# Mutations in a nanobody directed at a Bacteroides cyclic nucleotide-binding domain protein

The target was a cyclic nucleotide-binding domain protein from Bacteroides.

Target sequence: MNKSNMENIIKGIRQYYPVSDSSLEVLFSYMKKMELPKKHLLIHGGVLDRHVYFIEKGFCRSYCLRDGEEITIWFSREGDITFAMKDLYHNQPGYEYVELLEDCELYAIRIEDLNQIYETNIEIANWGRVIHQECL

Starting nanobody, numbered sequentially along the chain: DVQLVESGGGLVQPGGSLRLSCAASGDIFRINLMGWYRQAPGKQRELVATIERGGRTIYADSVKGRFTISRDNAKNTVYLQMNSLRPEDTAVYYCNAVVRLRDGDYANYWGQGTLVTVSS

The two are predicted to dock like this:
Amino acid sequence: MNKSNMENIIKGIRQYYPVSDSSLEVLFSYMKKMELPKKHLLIHGGVLDRHVYFIEKGFCRSYCLRDGEEITIWFSREGDITFAMKDLYHNQPGYEYVELLEDCELYAIRIEDLNQIYETNIEIANWGRVIHQECL
Amino acid sequence: DVQLVESGGGLVQPGGSLRLSCAASGDIFRINLMGWYRQAPGKQRELVATIERGGRTIYADSVKGRFTISRDNAKNTVYLQMNSLRPEDTAVYYCNAVVRLRDGDYANYWGQGTLVTVSS
Repeated sequence: MNKSNMENIIKGIRQYYPVSDSSLEVLFSYMKKMELPKKHLLIHGGVLDRHVYFIEKGFCRSYCLRDGEEITIWFSREGDITFAMKDLYHNQPGYEYVELLEDCELYAIRIEDLNQIYETNIEIANWGRVIHQECL
Repeated sequence: DVQLVESGGGLVQPGGSLRLSCAASGDIFRINLMGWYRQAPGKQRELVATIERGGRTIYADSVKGRFTISRDNAKNTVYLQMNSLRPEDTAVYYCNAVVRLRDGDYANYWGQGTLVTVSS
């Protein structure tokens, strides 16, 4: 539901494409709310995850391991999404670990569900196209 | 590969200001993230600030409101403006760049470090 507790996610989506309330309602109907504590590992490198996470509240980082050392590659905050790259694009375990740096309120959607929405909702499909163009 | 050259460190009194620079050269179009880390004697290296390719910035809590990271794309240089400096900010400051490789893996590059001393 695009009410009260998803203002940052809605703002994050709409900065890229003017998605209507009805389309947002479709997208949100597939999401699962998660409240997770600081230091939780949301995604483990080498493990298939198959989700995209929308951040309503909190802060996280993506890192990979090289010779036992962490390399922080990305940060994500309110209105951002996070995921593992190979997982999203190739259905393969990625290198990324995603660690929560604060207590977080997240909304998760399965990649398969998101792909289905792209096939049936032009506004969400256009949002997907724009965000891939801008984030690549 | 990417080369990073830092400058701007020095001795400054508490409450003073200093501006660090990090000039990047080489394969700069593959840089995903640049930032500043610092390491005080006997301590682990810690995040100070980062700036993404798109200009979004992230700060450690200890420096929010006092430090500003910025980028000059024409010069391929990242700056750290440090205001209201405290003795606790004394450290070697390192520039970092993270490059995304074609196979989806990552590599990072570090500058040589520049010393910042905040002392009366």

All structures and binding effects described here were predicted by computation, not measured in the laboratory.

## p.Arg100Tyr and p.Leu101Trp

The CDR3 variant combining p.Arg100Tyr and p.Leu101Trp was predicted to bind less tightly than the starting baseline. Arg100 had only grazed target Met85, whereas Tyr100 lay against target Ile73, Trp74 and Met85 and hydrogen-bonded to Glu96. Position 101 remained marginal. The pose shifted and binder Asn32 lost its contacts with target Ile73 and Trp74, suggesting that the added bulk disturbed the existing fit.

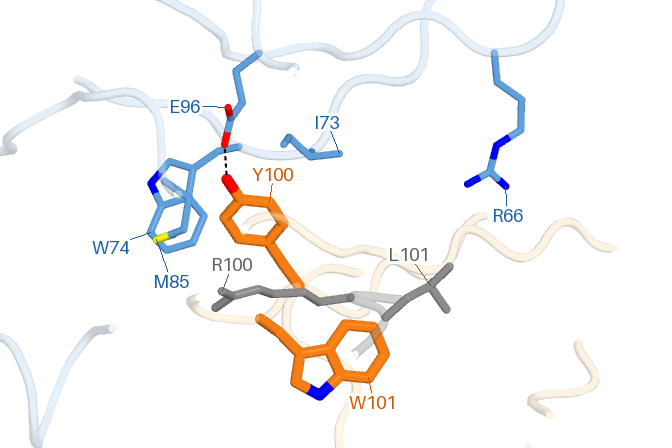
p.Arg100Tyr and p.Leu101Trp, with old side chains in gray, new ones in orange and target Arg66, Ile73, Trp74, Met85 and Glu96 in blue. Only one of the repeated predictions is pictured each time, with dashes for its possible hydrogen bonds; the text goes by what most predictions agree on, which may be fewer bonds.

## p.Glu52Thr and p.Tyr106Arg

Together, p.Glu52Thr in CDR2 and p.Tyr106Arg in CDR3 made predicted binding much weaker. In the baseline, Glu52 rested against target Trp74, and Tyr106 against target Cys64 and Ile73. The variant could not be placed reliably, so its contacts were unknown. A charge on that nonpolar patch was a plausible liability, although neither mutation was isolated.

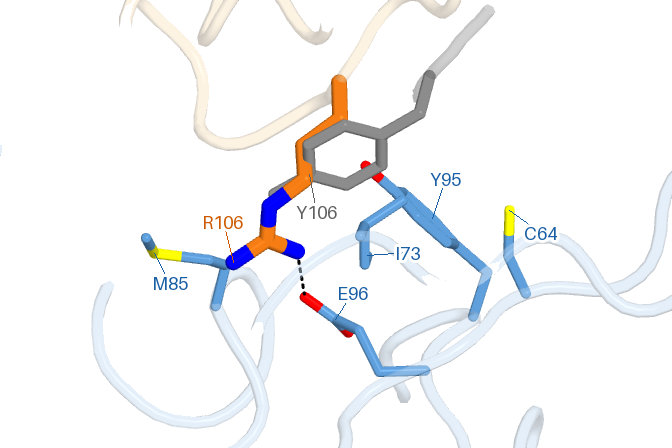
p.Tyr106Arg with target Cys64, Ile73, Met85, Tyr95 and Glu96.

## p.Ile58Leu and p.Tyr106Leu

Combining p.Ile58Leu in CDR2 with p.Tyr106Leu strongly destabilized the modelled complex. Ile58 had contacted target Phe59 and Phe75, but again no dependable binding geometry emerged. Both replacements were hydrophobic, suggesting that shape mattered, whether the branching at 58, the flat ring at 106 or both.

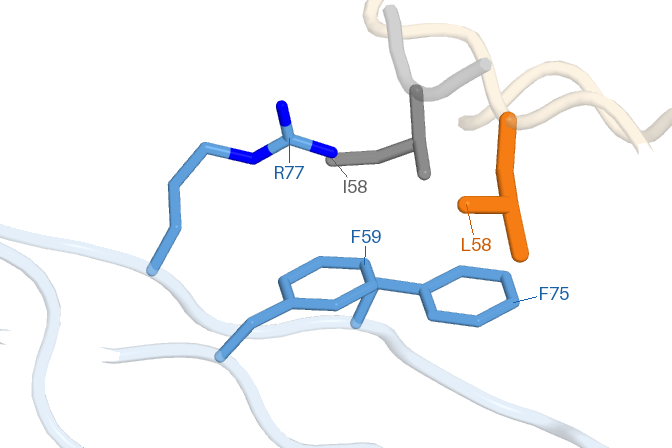
p.Ile58Leu with target Phe59, Phe75 and Arg77.

## p.Tyr106Phe and p.Asn108Gln

With p.Tyr106Phe and p.Asn108Gln in CDR3, predicted affinity improved, and this variant became the baseline. Phe106 kept the ring against target Cys64 and Ile73 without the hydroxyl. Gln108, one methylene longer than asparagine, retained contact with target Ile71 and added hydrogen bonds to Glu69 and the Glu70 backbone. Either mutation could have supplied the gain, which came despite the loss of binder Asn32's contacts.

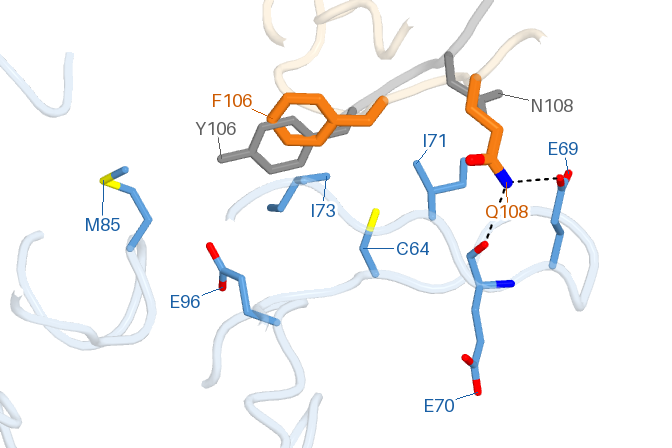
p.Tyr106Phe and p.Asn108Gln with target Cys64, Glu69, Glu70, Ile71 and Ile73.

## p.Leu33Phe and p.Thr57His

Predicted binding was impaired by p.Leu33Phe in CDR1 with p.Thr57His in CDR2. Phe33 pressed against target Thr72 and Ile73, which leucine had only skimmed, while His57 lost threonine's faint contact with target Arg77. Binder Gln108 also lost its packing against target Glu69. Closer contact at 33 was thus not enough to benefit the pair.

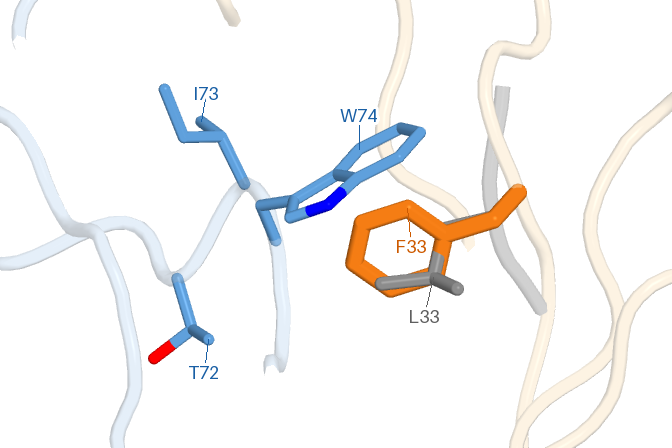
p.Leu33Phe with target Thr72, Ile73 and Trp74.

## p.Gly104Met

The CDR3 variant p.Gly104Met was expected to bind more tightly than the baseline and was carried forward. Glycine had made no lasting contact, whereas methionine reached the helical target residues Met85, Lys86, Tyr89 and His90. Neighboring binder Asp103 gained a salt bridge to target Lys86 and a hydrogen bond to target Tyr95. The flexible, nonpolar side chain probably covered unused surface and helped seat the loop.

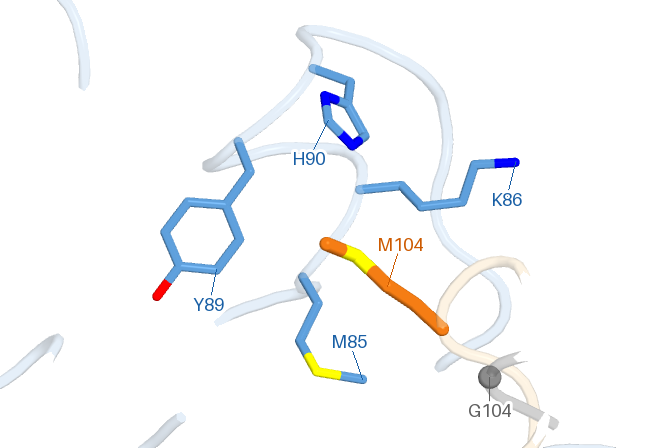
p.Gly104Met with target Met85, Lys86, Tyr89 and His90.

## p.Arg56Gln and p.Leu101His

Introducing p.Arg56Gln in CDR2 and p.Leu101His in CDR3 made computed binding far weaker. Arg56 had formed a salt bridge with target Asp80 and a hydrogen bond to the Phe75 backbone, but neutral Gln56 merely leaned on target Arg77. His101 found no stable partner, and binder Asp103 lost its polar contacts. Since Leu101 had been peripheral, removal of the arginine was the likelier cause.

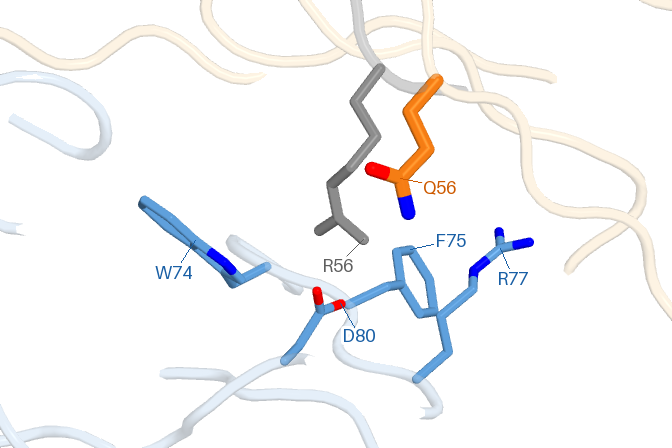
p.Arg56Gln with target Trp74, Phe75, Arg77 and Asp80.

## p.Leu33Ile and p.Phe106Tyr

Pairing p.Leu33Ile with the reversion p.Phe106Tyr destabilized the predicted complex. Residue 33 moved its contact from target Ile73 to Phe75. Tyr106 still met target Cys64 and Ile73 but lacked the Met85 contact that phenylalanine made in this baseline. A hydroxyl may have suited this nonpolar site poorly, though altered branching at 33 could also have been responsible.

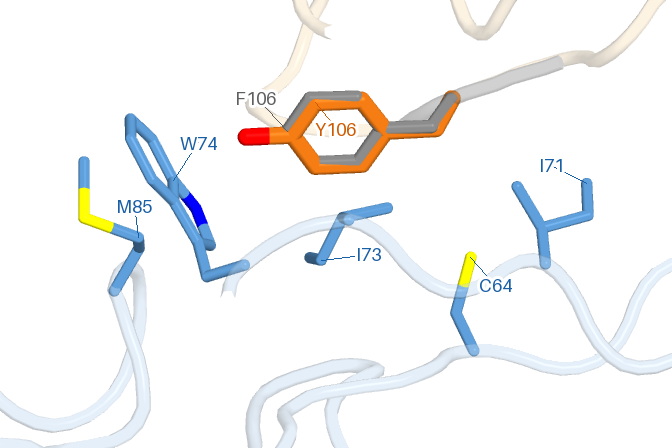
p.Phe106Tyr with target Cys64, Ile71, Ile73, Trp74 and Met85.

## p.Glu52Gln

With p.Glu52Gln alone, computed affinity worsened. Glutamate had sat loosely beside target Trp74 and Phe75, while glutamine engaged Trp74 and hydrogen-bonded to the Phe75 backbone. However, binder Arg56 lost its own bond to that backbone, and binder Asp103 lost its links to target Lys86 and Tyr95. The new amide may have displaced a more useful interaction.

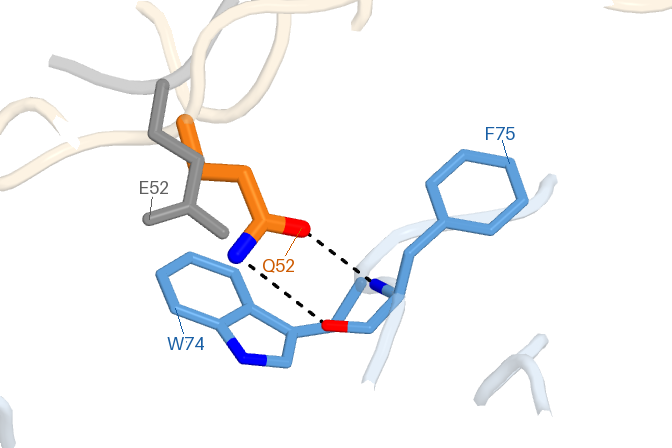
p.Glu52Gln with target Trp74 and Phe75.

## p.Ala107Thr

Predicted binding was essentially preserved under p.Ala107Thr in CDR3, and the baseline was kept. Both side chains only brushed target Arg66 and Ile71, consistent with a peripheral position. Binder Trp110 gained a hydrogen bond to target Glu69, while binder Phe106 lost contact with target Cys64.

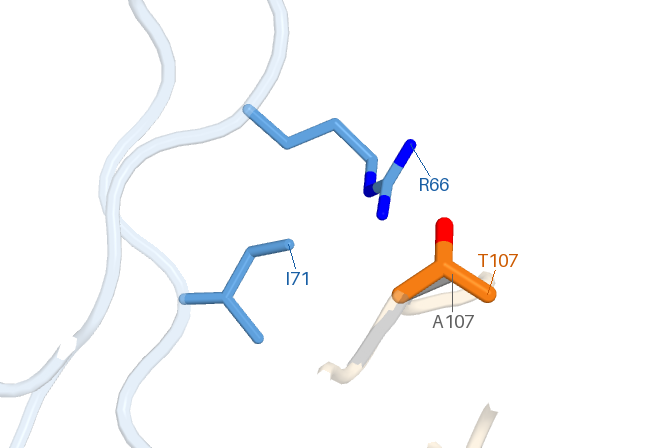
p.Ala107Thr with target Arg66 and Ile71.

## p.Gln108Asp

The p.Gln108Asp variant was predicted to bind about as well as the baseline and was not adopted. Aspartate stayed against target Ile71 but gave up the hydrogen bonds to target Glu69 and Glu70. The contacts did not explain this tolerance for a negative charge near acidic residues, but the result suggested that those bonds were dispensable.

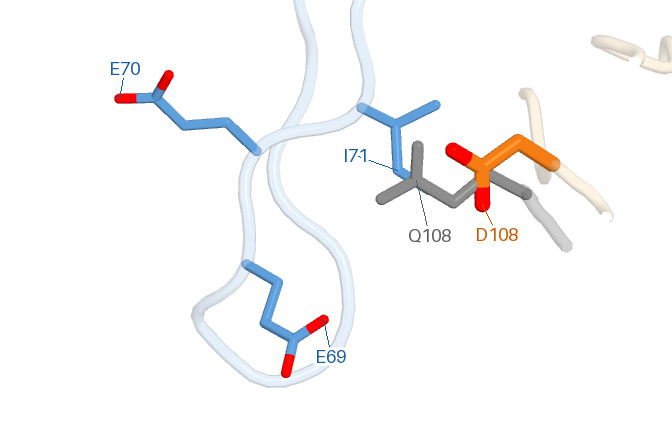
p.Gln108Asp with target Glu69, Glu70 and Ile71.

## p.Glu52Ser and p.Gly54Arg

The CDR2 mutations p.Glu52Ser and p.Gly54Arg made predicted binding stronger, and both entered the baseline. Ser52 settled against target Trp74, as did binder Leu33 and Arg56. Arg54 lay along target Glu134, where glycine had offered no contact, although no salt bridge was seen. A smaller residue at 52 may have let the binder close around Trp74, and a more positive loop may have suited nearby acidic groups. The contributions were not separated.

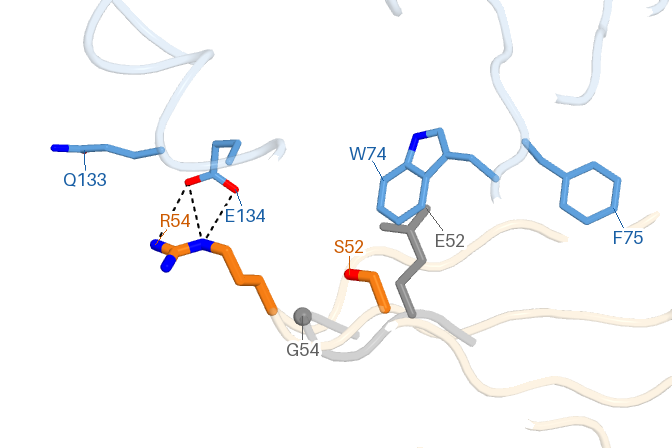
p.Glu52Ser and p.Gly54Arg with target Trp74, Phe75, Gln133 and Glu134.

## p.Arg56Ile and p.Met104Val

The combination of p.Arg56Ile and p.Met104Val greatly destabilized the computed complex. Ile56 lost arginine's interactions with target Trp74, Phe75 and Asp80 and scarcely reached Arg77. The shorter Val104 retained target Met85 and Lys86 and gained a backbone hydrogen bond to Tyr95, but no longer extended to Tyr89 or His90. Losses at both sites may have contributed.

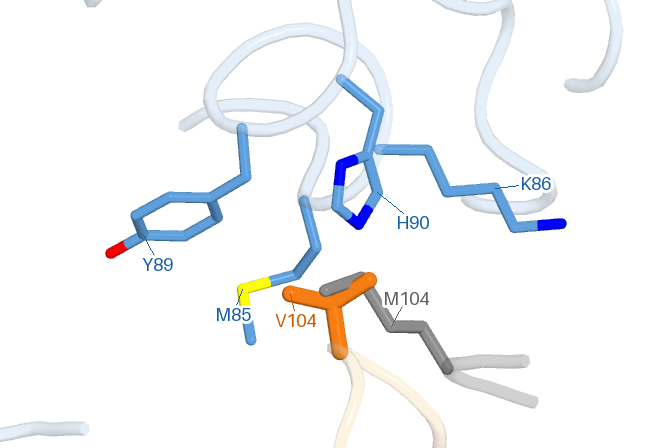
p.Met104Val with target Met85, Lys86, Tyr89 and His90.

## p.Arg56Leu

With p.Arg56Leu alone, predicted affinity worsened sharply. Leucine made nonpolar contact with target Phe75 but could reproduce neither the hydrogen bond to its backbone nor the salt bridge to target Asp80. Binder Leu33 and Ser52 also came away from target Trp74. This variant isolated the importance of Arg56, which probably anchored the surrounding interface.

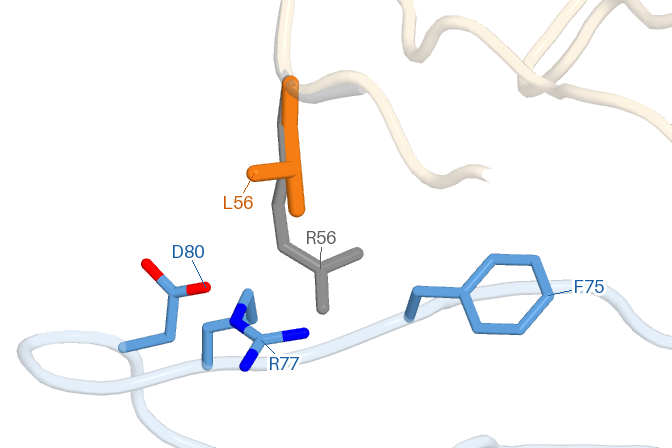
p.Arg56Leu with target Phe75, Arg77 and Asp80, the previous binder superimposed on the new pose.

## p.Leu33Tyr

Modelled binding was impaired under p.Leu33Tyr. Leucine had contacted target Ile73 and Trp74. Tyrosine kept Ile73 but exchanged Trp74 for Thr72, hydrogen-bonding to its backbone. Together with the phenylalanine and isoleucine variants, this suggested that leucine's size and shape fitted this strand best among the residues tried.

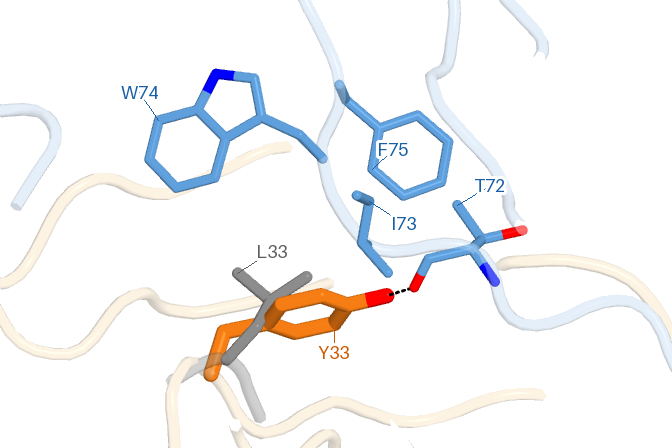
p.Leu33Tyr with target Thr72, Ile73, Trp74 and Phe75.

## p.Arg100Gly

The p.Arg100Gly variant was expected to bind roughly as well as the baseline, which was retained. Arginine had made only glancing contact with target Leu136, and glycine made none that persisted. This CDR3 side chain apparently contributed little.

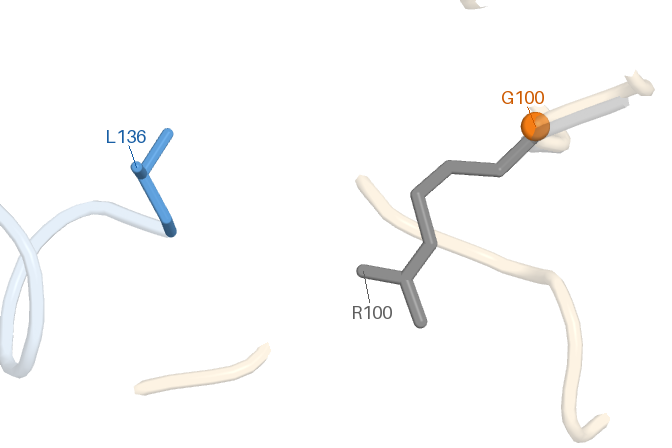
p.Arg100Gly with target Leu136.

## p.Tyr59Gln and p.Gln108Asn

Together, p.Tyr59Gln in CDR2 and the reversion p.Gln108Asn made predicted binding weaker. Binder residue 59 stayed at the fringe of target Arg77. Asn108 kept target Ile71 but lost the hydrogen bonds to Glu69 and Glu70. Because aspartate had shed the same bonds without penalty, the cost may instead have come from the mutation at 59 or the accompanying loss of binder Asp103's polar contacts.

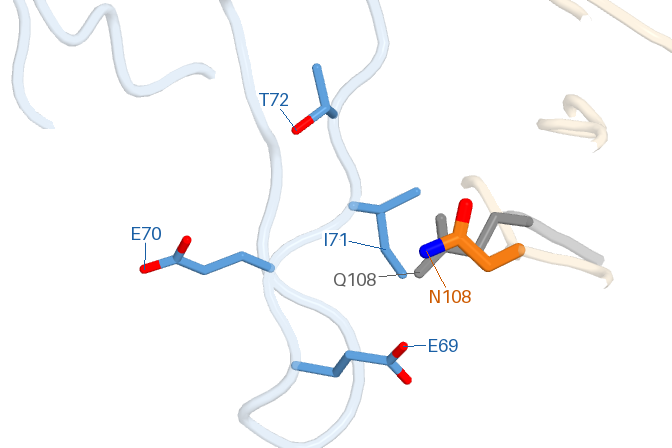
p.Gln108Asn with target Glu69, Glu70, Ile71 and Thr72.

## p.Arg56Met and p.Asp105Arg

Combining p.Arg56Met with p.Asp105Arg in CDR3 severely destabilized the modelled complex. Met56 lay along target Phe75, Ser76 and Arg77 without arginine's polar bonds. Arg105 hydrogen-bonded to target Tyr95, but the charge reversal removed the salt bridge to target Arg66. Losing Arg56 could have sufficed, so the cost at 105 remained uncertain.

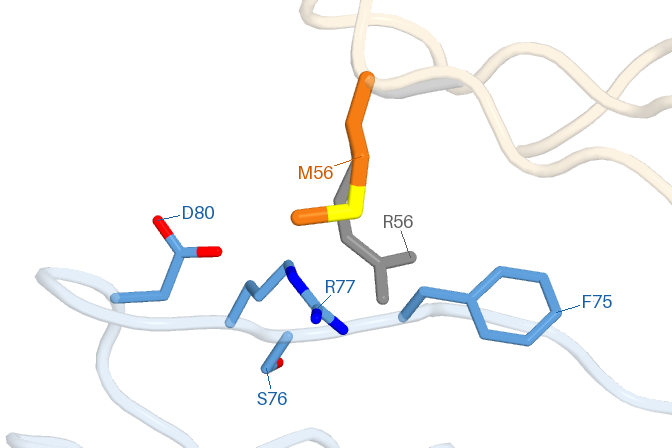
p.Arg56Met with target Phe75, Ser76, Arg77 and Asp80, the previous binder superimposed on the new pose.

## The resulting design and the target's preferences

The best design carried p.Glu52Ser, p.Gly54Arg, p.Gly104Met, p.Tyr106Phe and p.Asn108Gln. It was predicted to bind far better than the starting nanobody, through a confidently modelled interface.

Final sequence: DVQLVESGGGLVQPGGSLRLSCAASGDIFRINLMGWYRQAPGKQRELVATISRRGRTIYADSVKGRFTISRDNAKNTVYLQMNSLRPEDTAVYYCNAVVRLRDMDFAQYWGQGTLVTVSS

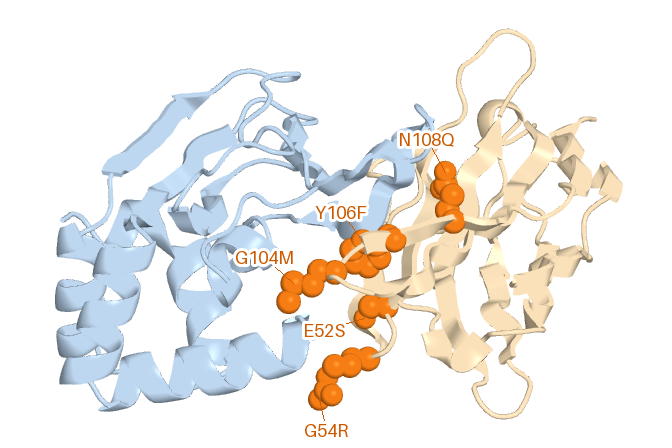
The final complex, with the target in pale blue, the binder in pale orange and side chains that differ from the start as orange spheres.

The predictions most clearly favored arginine at binder position 56, bridging target Asp80 and the Phe75 backbone. Every variant lacking it fared far worse. They also favored a long, nonpolar side chain at 104, where methionine spanned target Met85, Lys86, Tyr89 and His90, and leucine at 33 against target Ile73 and Trp74.

Paired mutations gave less direct support for phenylalanine at 106 against target Cys64, Ile73 and Met85, and for serine at 52 with arginine at 54. Glutamine and aspartate served similarly at 108. Binder Asp103 and Asp105 complemented target Lys86 and Arg66, while binder Leu47, Thr50 and Ile58 surrounded target Phe75, and binder Val98 covered target Ile71 and Ile73.

The predictions argued against replacing Arg56, placing aromatic rings at 33 or introducing glutamine at 52. With less certainty, they also disfavored removing the ring at 106 or placing large aromatics at both 100 and 101. New contacts often failed to improve predicted binding when they came at the expense of established ones.